# Side-chain swaps in a minibinder against a putative restriction endonuclease domain

A lone tryptophan sits on a helix at one end of the binding site on this target, a putative restriction endonuclease domain-containing protein from a Gemmatimonadota bacterium. The site also takes in a row of mostly nonpolar helical residues and an exposed strand edge. All structures and binding outcomes here were computed, and none was tested by experiment.

Target sequence: MFRGVETSPLLTAEEVERISLPGKQVELVRGRLVVREPPGTWHGAIAAKLAYYLGDFVYRDELGLVFAQDTGFKIAADPDTVRAPDVAFVARERAGLVRARGYAALAPDLLAEILSPDDAPA

Starting binder, 85 residues: MISEKSRVIVLIDPSFYGGNSEPILENEELRKEQFELAKAKDAEGIKKFYEKHVGIKPDEINSILLKLLFLLVDVIISVRDNILR

Predicted complex (target, then binder):
Amino acid sequence: MFRGVETSPLLTAEEVERISLPGKQVELVRGRLVVREPPGTWHGAIAAKLAYYLGDFVYRDELGLVFAQDTGFKIAADPDTVRAPDVAFVARERAGLVRARGYAALAPDLLAEILSPDDAPA
Amino acid sequence: MISEKSRVIVLIDPSFYGGNSEPILENEELRKEQFELAKAKDAEGIKKFYEKHVGIKPDEINSILLKLLFLLVDVIISVRDNILR
Repeated sequence: MFRGVETSPLLTAEEVERISLPGKQVELVRGRLVVREPPGTWHGAIAAKLAYYLGDFVYRDELGLVFAQDTGFKIAADPDTVRAPDVAFVARERAGLVRARGYAALAPDLLAEILSPDDAPA
Repeated sequence: MISEKSRVIVLIDPSFYGGNSEPILENEELRKEQFELAKAKDAEGIKKFYEKHVGIKPDEINSILLKLLFLLVDVIISVRDNILR
């Protein structure tokens, strides 16, 4: 067993669940906290449309669950990684892993990420 | 005015283990390749792409995931066309 190996403390998903940063988006990448500003209105509109059409297809045939922005998924452990994709899908056979509280310990089966647009002069 | 271009990526992350899609997320050339394959609805191309770059066996990408990927890319194209005005 190592002693004195911690060059810097790493966070767990459970610790991040207890962090409250109002008005911010929080992820965990290999034990390190990543804090982001909320997306702009354009980003939100695209995310909502993707979730709407994905949900329409998925729920008609009960294929699984669709998740909107700010849903965290614990996709790696030791050190922990928790990602919050803009839109996510989890297939029906894994939907039982979804928890009423906290991050589900699974990677989505499919996700969409909306990247920042090219710079526009301000 | 919002930028005239918006980049949205859709990823199949069926690794069940997380993290395996990072090569795609971090590589613009790979994201473009996937997008063009999905736009063309090239199911076999998508399977080969994920096997080569993510290590997912082709039979782990089922028809449902392919349909969802193609749906989302079509939605992205439609949204971009309506927005770039």

The binder paired its first strand with target residues Asp109 to Leu115 and laid its third helix along the target surface running from Trp42 to Leu63. Each step made one or more swaps in the reference, meaning the best binder so far, beginning with this design.

Step 1. Val10Pro/Arg31Lys changed a strand residue resting on target Leu110 and a first-helix residue touching target Leu115. Predicted affinity declined from the reference, and the pair was dropped. Pro10 only grazed target Leu111 and Ala112, while Lys31 had no lasting contact. Proline lacks a backbone NH and probably suited the strand poorly, though the lysine may have contributed.

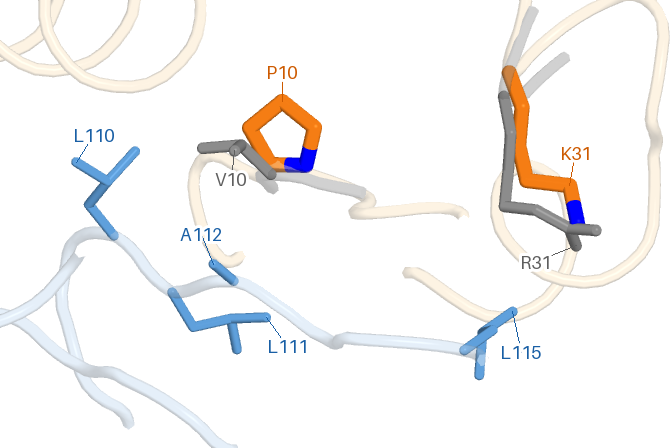
Val10Pro/Arg31Lys near target Leu110, Leu111, Ala112 and Leu115, with old side chains gray, new ones orange and target residues blue. Dashes in these pictures mark polar contacts in a single prediction; the text goes by what most predictions agree on, which may be fewer bonds.

Step 2. Leu11Pro/Leu65Phe replaced a strand leucine that met target Leu111 through both backbone hydrogen bonding and packing, and a third-helix leucine lying against target Phe89 and Asp109. The binder bearing them was predicted to underperform the reference badly and was discarded. The model could not place it reliably on the target. Proline may have broken the strand pairing, but crowding by Phe65 could not be excluded.

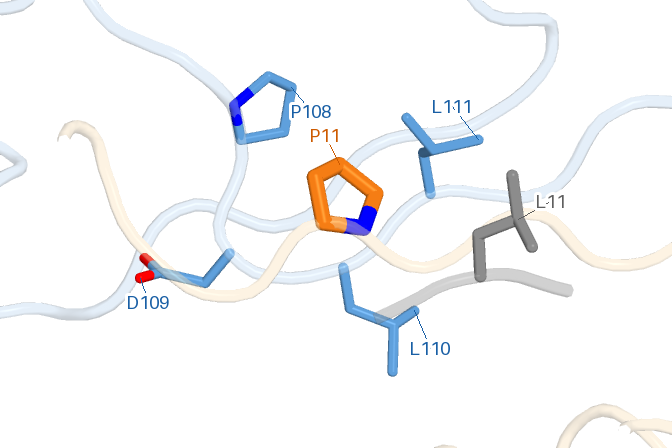
Leu11Pro, with the variant laid onto the earlier pose, beside target Pro108 to Leu111.

Step 3. Ile9Tyr/Lys67Glu altered a strand residue that hydrogen-bonded to the backbone of target Glu113 and touched Glu113 and Leu115, plus a helical lysine leaning on target Phe57. Applied to the reference, the pair disfavored modeled binding and was rejected. Tyr9 kept the old contacts, whereas Glu67 scarcely reached Phe57. The shorter glutamate perhaps covered that ring less well, although neither swap was tried alone.

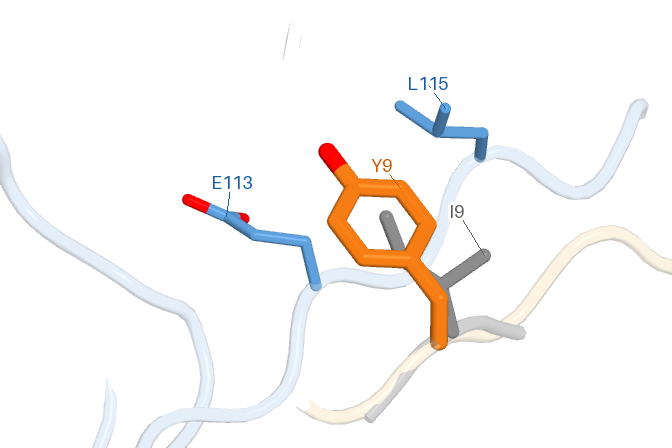
Ile9Tyr beside target Glu113 and Leu115.

Step 4. Arg7Glu reversed the charge of a strand residue that had backbone hydrogen bonding and side-chain contact with target Leu115. Under this swap the interface was predicted to become stronger, and the variant became the reference. Glu7 kept only the backbone bond. Elsewhere, binder Glu22 lost its salt bridge to target Arg83, and binder Ile76 drew back from target Leu50. These contacts did not explain the gain.

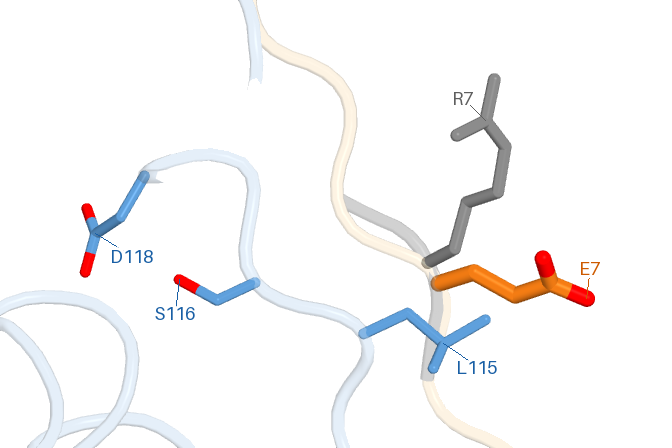
Arg7Glu near target Leu115, Ser116 and Asp118.

Step 5. Leu65Asp/Ile83Leu changed two third-helix residues, the first against target Phe89 and Asp109, the second against target Trp42. When introduced, the pair impaired predicted binding and was not kept. Leu83 held Trp42 and also reached target Ile46, but Asp65 put a negative charge close to target Asp109. Repulsion and lost packing at Phe89 were the likelier causes.

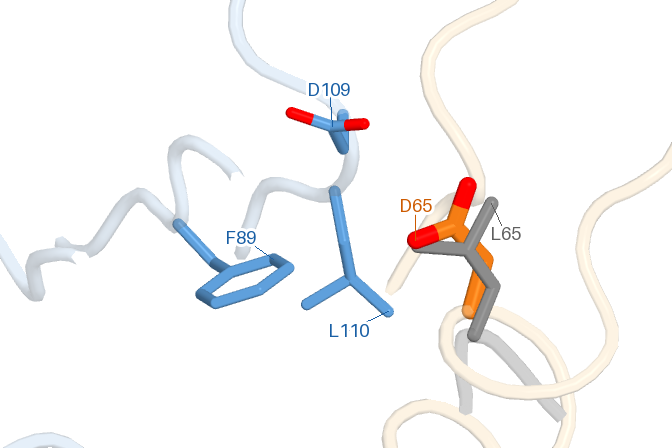
Leu65Asp near target Phe89, Asp109 and Leu110.

Step 6. Ile76Val shortened a third-helix residue that only brushed target Leu50. In the model, the variant seemed to bind about as strongly as the reference, which was retained. Val76 brushed Leu50 too, so the missing methyl group had probably done little. The salt bridge from binder Glu22 to target Arg83 returned without evident benefit.

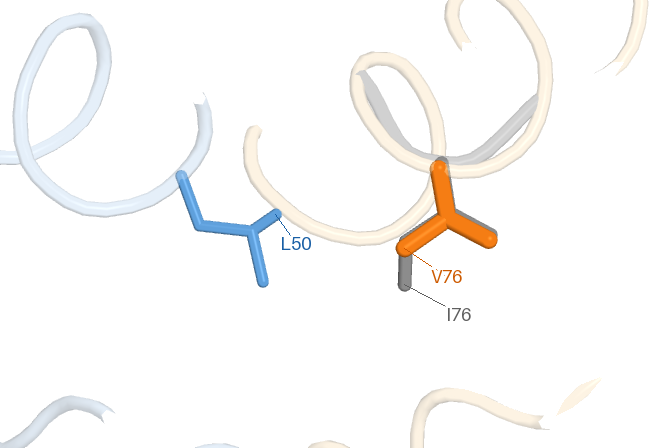
Ile76Val beside target Leu50.

Step 7. Glu4Asp trimmed a residue in the binder's opening loop that touched target Pro117. Predicted affinity showed no departure from the reference, and Glu4 stayed. Asp4 had no persistent contact with the target, suggesting that this peripheral one mattered little.

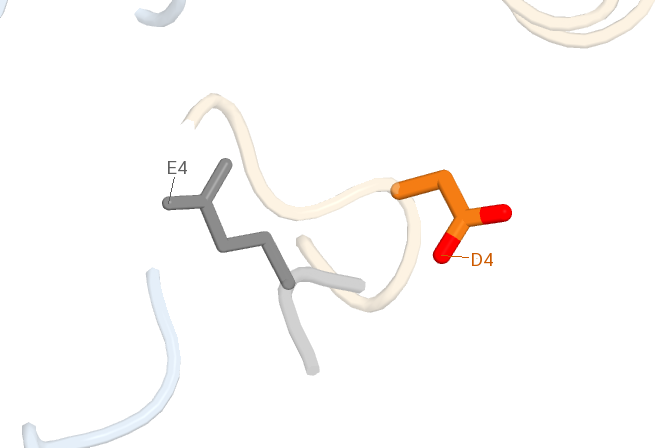
Glu4Asp, with the old binder laid onto the new pose and no target residue close enough to draw.

Step 8. Val10Ser/Leu72Phe replaced the strand valine on target Leu110 and a third-helix leucine on target Leu54. The binder bearing both fell far short of the reference in the prediction and was set aside. Ser10 hydrogen-bonded to the backbone of target Leu111, and Phe72 touched target Leu54, Leu110 and Ala112. Despite these added contacts, a polar serine, a bulky ring or both probably fitted this nonpolar region poorly.

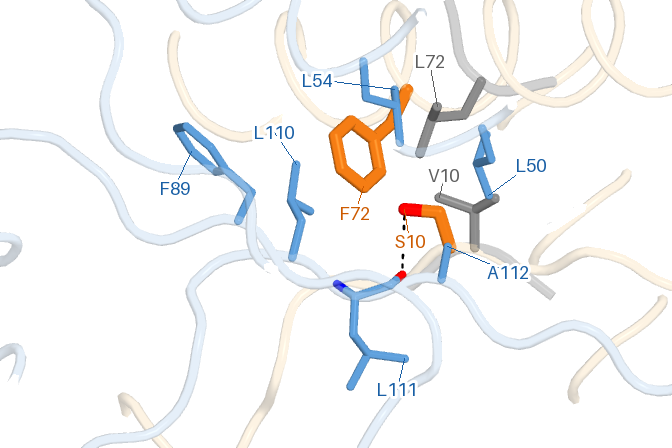
Val10Ser/Leu72Phe among target Leu50, Leu54, Phe89, Leu110, Leu111 and Ala112.

Step 9. Tyr17Met exchanged a loop residue that skimmed target Ile75. Applied to the reference, it was neutral for computed binding and was not adopted. Met17 made no regular contact, so the ring had apparently offered little. Binder Lys5 reached target Pro117, and binder Glu22 again paired with target Arg83.

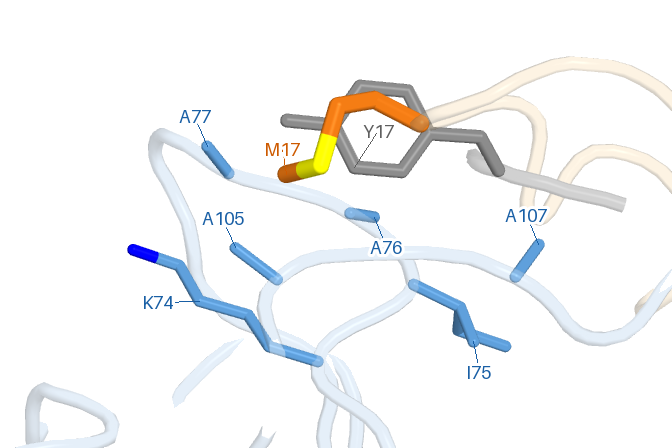
Tyr17Met near target Ile75, Ala76 and Ala107.

Step 10. Ile64Val shortened a third-helix residue resting against target Leu63. The modeled interface became neither stronger nor weaker, and the reference stood. Val64 made only glancing contact with Leu63, so close packing at this edge seemed dispensable.

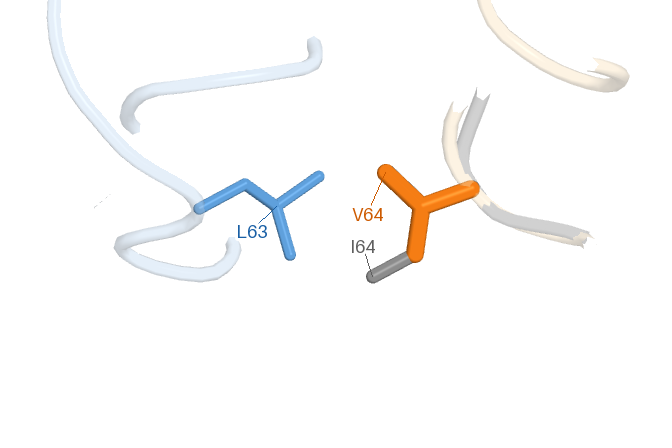
Ile64Val beside target Leu63.

Step 11. Asp13Ile put a nonpolar side chain on a loop residue whose backbone hydrogen-bonded to that of target Asp109. It had no appreciable effect on predicted binding and was not carried forward. Ile13 kept the bond and added packing against target Pro108 and Leu111. The backbone bond probably mattered more here than the side chain.

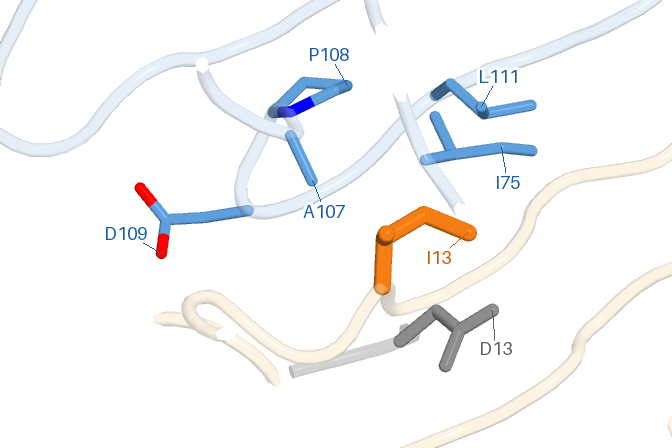
Asp13Ile near target Pro108, Asp109 and Leu111.

Step 12. Ile9Val/Glu22Asp shortened the strand residue that paired with target Glu113 and touched target Leu115, along with a loop residue that had no stable contact in the reference. The variant appeared in the model to bind more strongly and became the new reference. Val9 preserved the old contacts, and Asp22 remained unengaged. Binder Leu25 and Arg31 settled against target Leu115, while binder Ser6 left target Trp42. Tighter packing around Leu115 may have helped, but neither swap could be credited alone.

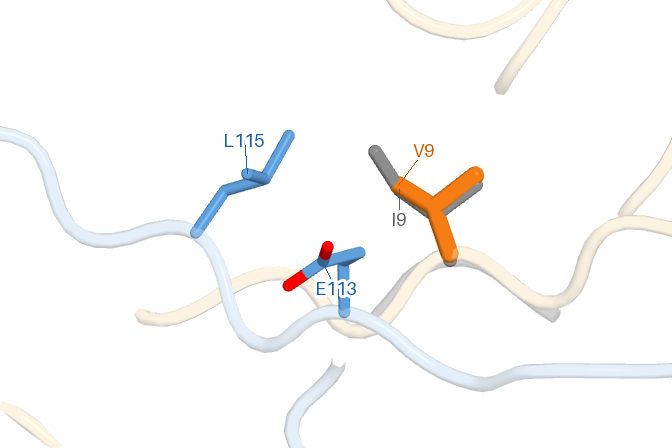
Ile9Val beside target Glu113 and Leu115.

Step 13. Asp13Glu/Ser15Tyr changed two loop residues, one bonded to the backbone of target Asp109, the other just within reach of target Ala107. Predicted affinity improved over the reference, and both swaps were carried forward. Glu13 kept the backbone bond, while Tyr15 lay against target Ile75, Arg83, Pro108 and Leu111. Binder Glu7 also gained contact with target Leu115. The ring plausibly covered a patch too broad for serine, although its share was not isolated.

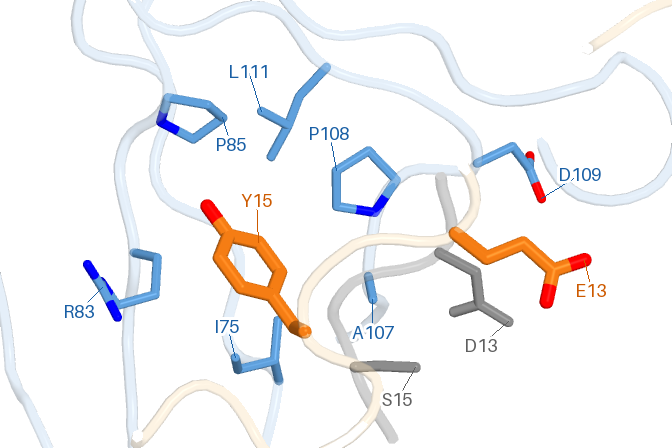
Asp13Glu/Ser15Tyr among target Ile75, Arg83, Ala107, Pro108, Asp109 and Leu111.

Step 14. Leu71His/Leu72His replaced adjacent third-helix leucines, both touching target Leu54 and the first also target Phe57. The binder bearing them was computed to underperform the reference by a wide margin and was dropped. His71 kept Phe57 and hydrogen-bonded to the backbone of target Tyr53, while His72 touched target Leu50 and Leu54. Binder Leu68 lost target Val58, and binder Gly19 lost its backbone hydrogen bond to target Arg83. Burying polar rings in this oily surface probably cost more than the new bond returned.

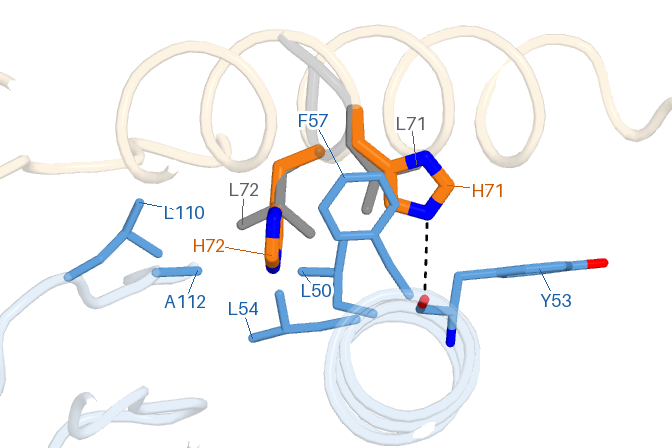
Leu71His/Leu72His against target Leu50, Tyr53, Leu54 and Phe57.

Step 15. Glu7Ile/Val9Ile changed the strand residues paired with target Leu115 and Glu113, respectively, each also touching its partner, with Val9 reaching Leu115 as well. Applied to the reference, they strongly disfavored predicted binding and were rejected. The backbone bonds survived, but Ile7 lost its packing with Leu115 and Ile9 its packing with Glu113. Binder Tyr15 also came away from target Arg83, Pro108 and Leu111, suggesting that a change in the strand had unsettled the following loop.

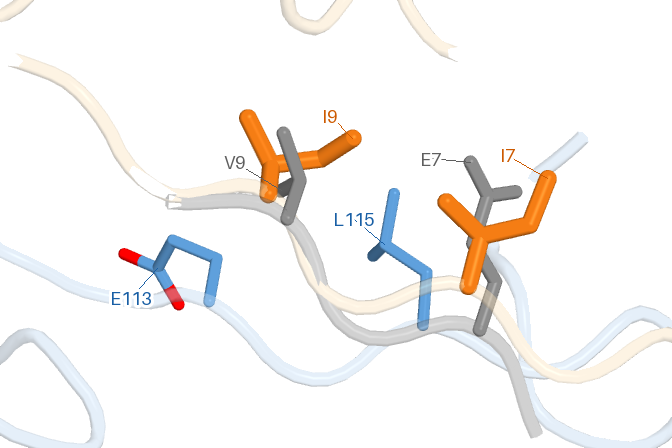
Glu7Ile/Val9Ile beside target Glu113 and Leu115.

Step 16. Leu11Lys placed a charge on the strand residue that paired with and lay against target Leu111. The interface was predicted to become weaker, so Leu11 stayed. Lys11 kept both interactions, but binder Tyr15 lost target Pro108, and binder Gly19 lost its bond to target Arg83. Leucine probably suited its nonpolar neighbor better and helped seat the loop.

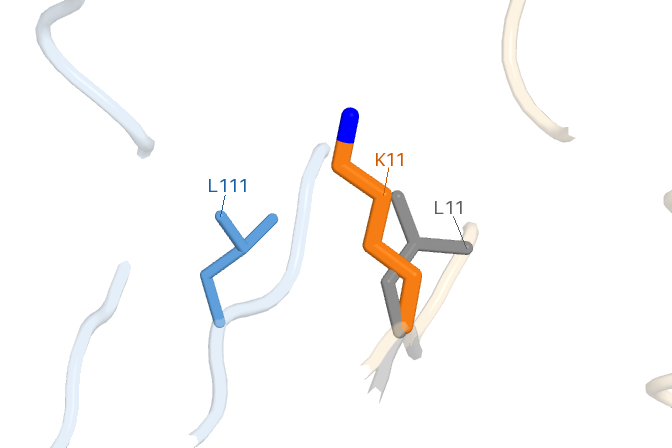
Leu11Lys beside target Leu111.

Step 17. Glu7Arg/Ile76Val restored arginine at the strand position bonded to and touching target Leu115, and shortened the helical residue grazing target Leu50. Together they greatly impaired modeled binding and were discarded. Arg7 kept only the backbone bond, and Val76 still grazed Leu50. Binder Gly19 lost its bond to target Arg83, and binder Leu71 left target Leu54. Steps 4 and 6, on earlier references, pointed to arginine as the likelier cause, though its own contacts hardly explained so large a drop.

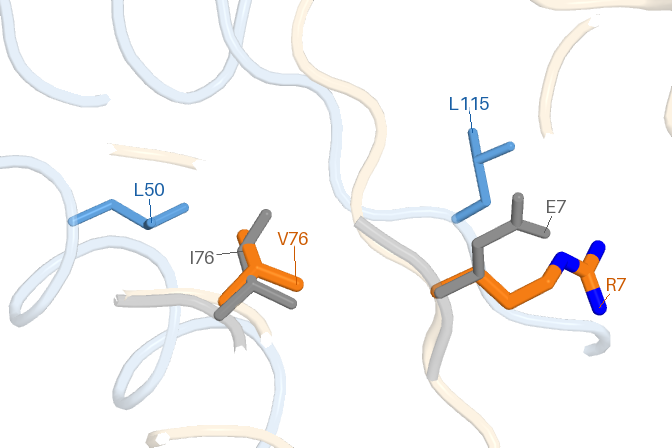
Glu7Arg/Ile76Val near target Leu115 and Leu50.

Step 18. Tyr15Leu/Val75Leu replaced the loop tyrosine covering target Ile75, Arg83, Pro108 and Leu111, and a third-helix valine touching target Leu50 and Tyr53. The variant seemed in the prediction to bind less strongly than the reference and was not kept. Binder Leu75 maintained the valine's contacts, but Leu15 found no settled partner. Binder Pro14 left target Pro108, and binder Gly19 lost its bond to target Arg83. Losing the ring was the more plausible cause, though it was not tested alone.

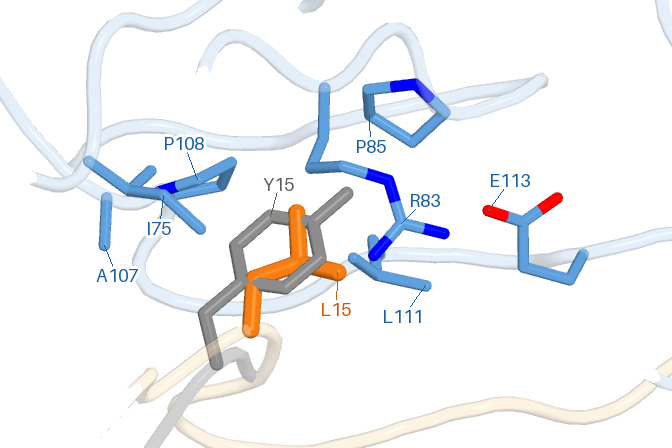
Tyr15Leu near target Ile75, Arg83, Pro108 and Leu111.

The best design came from step 13 and carried Arg7Glu/Ile9Val/Asp13Glu/Ser15Tyr/Glu22Asp. It was predicted to bind far better than the start, with a confidently modeled interface.

Final binder: MISEKSEVVVLIEPYFYGGNSDPILENEELRKEQFELAKAKDAEGIKKFYEKHVGIKPDEINSILLKLLFLLVDVIISVRDNILR

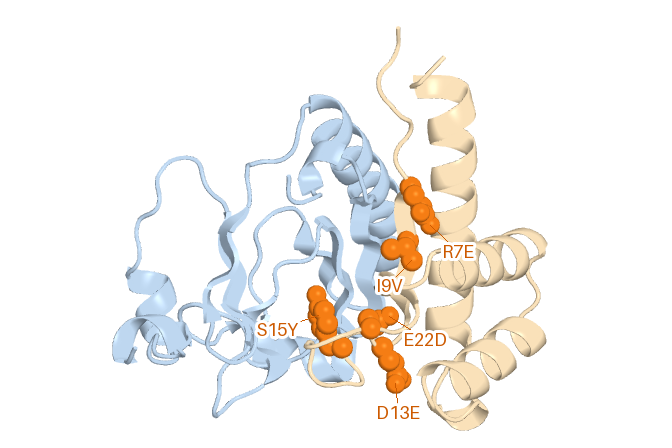
The whole final complex, with the target pale blue, the binder pale orange and side chains that differ from the start as orange spheres.

For this target, the predictions favored an unbroken backbone pairing from binder positions 7, 9, 11 and 13 to target Leu115, Glu113, Leu111 and Asp109. Along the binder strand they preferred glutamate at 7, compact valines at 9 and 10, and leucine at 11. In the following loop they favored tyrosine at 15, spread over target Ile75, Arg83, Pro108 and Leu111. On the third helix they favored aliphatic side chains, with leucines at 65, 68, 71 and 72 and valine at 75 facing target Leu50, Tyr53, Leu54, Phe57 and Phe89. Binder positions 4, 13, 17, 64 and 76 tolerated the single swaps tried.

The predictions argued against arginine at binder position 7 and lysine at 11. On the less certain evidence of paired swaps, they also disfavored proline in the strand, an acid at 65 beside target Asp109, and polar or bulky replacements at 10, 71 and 72, even when those added contacts.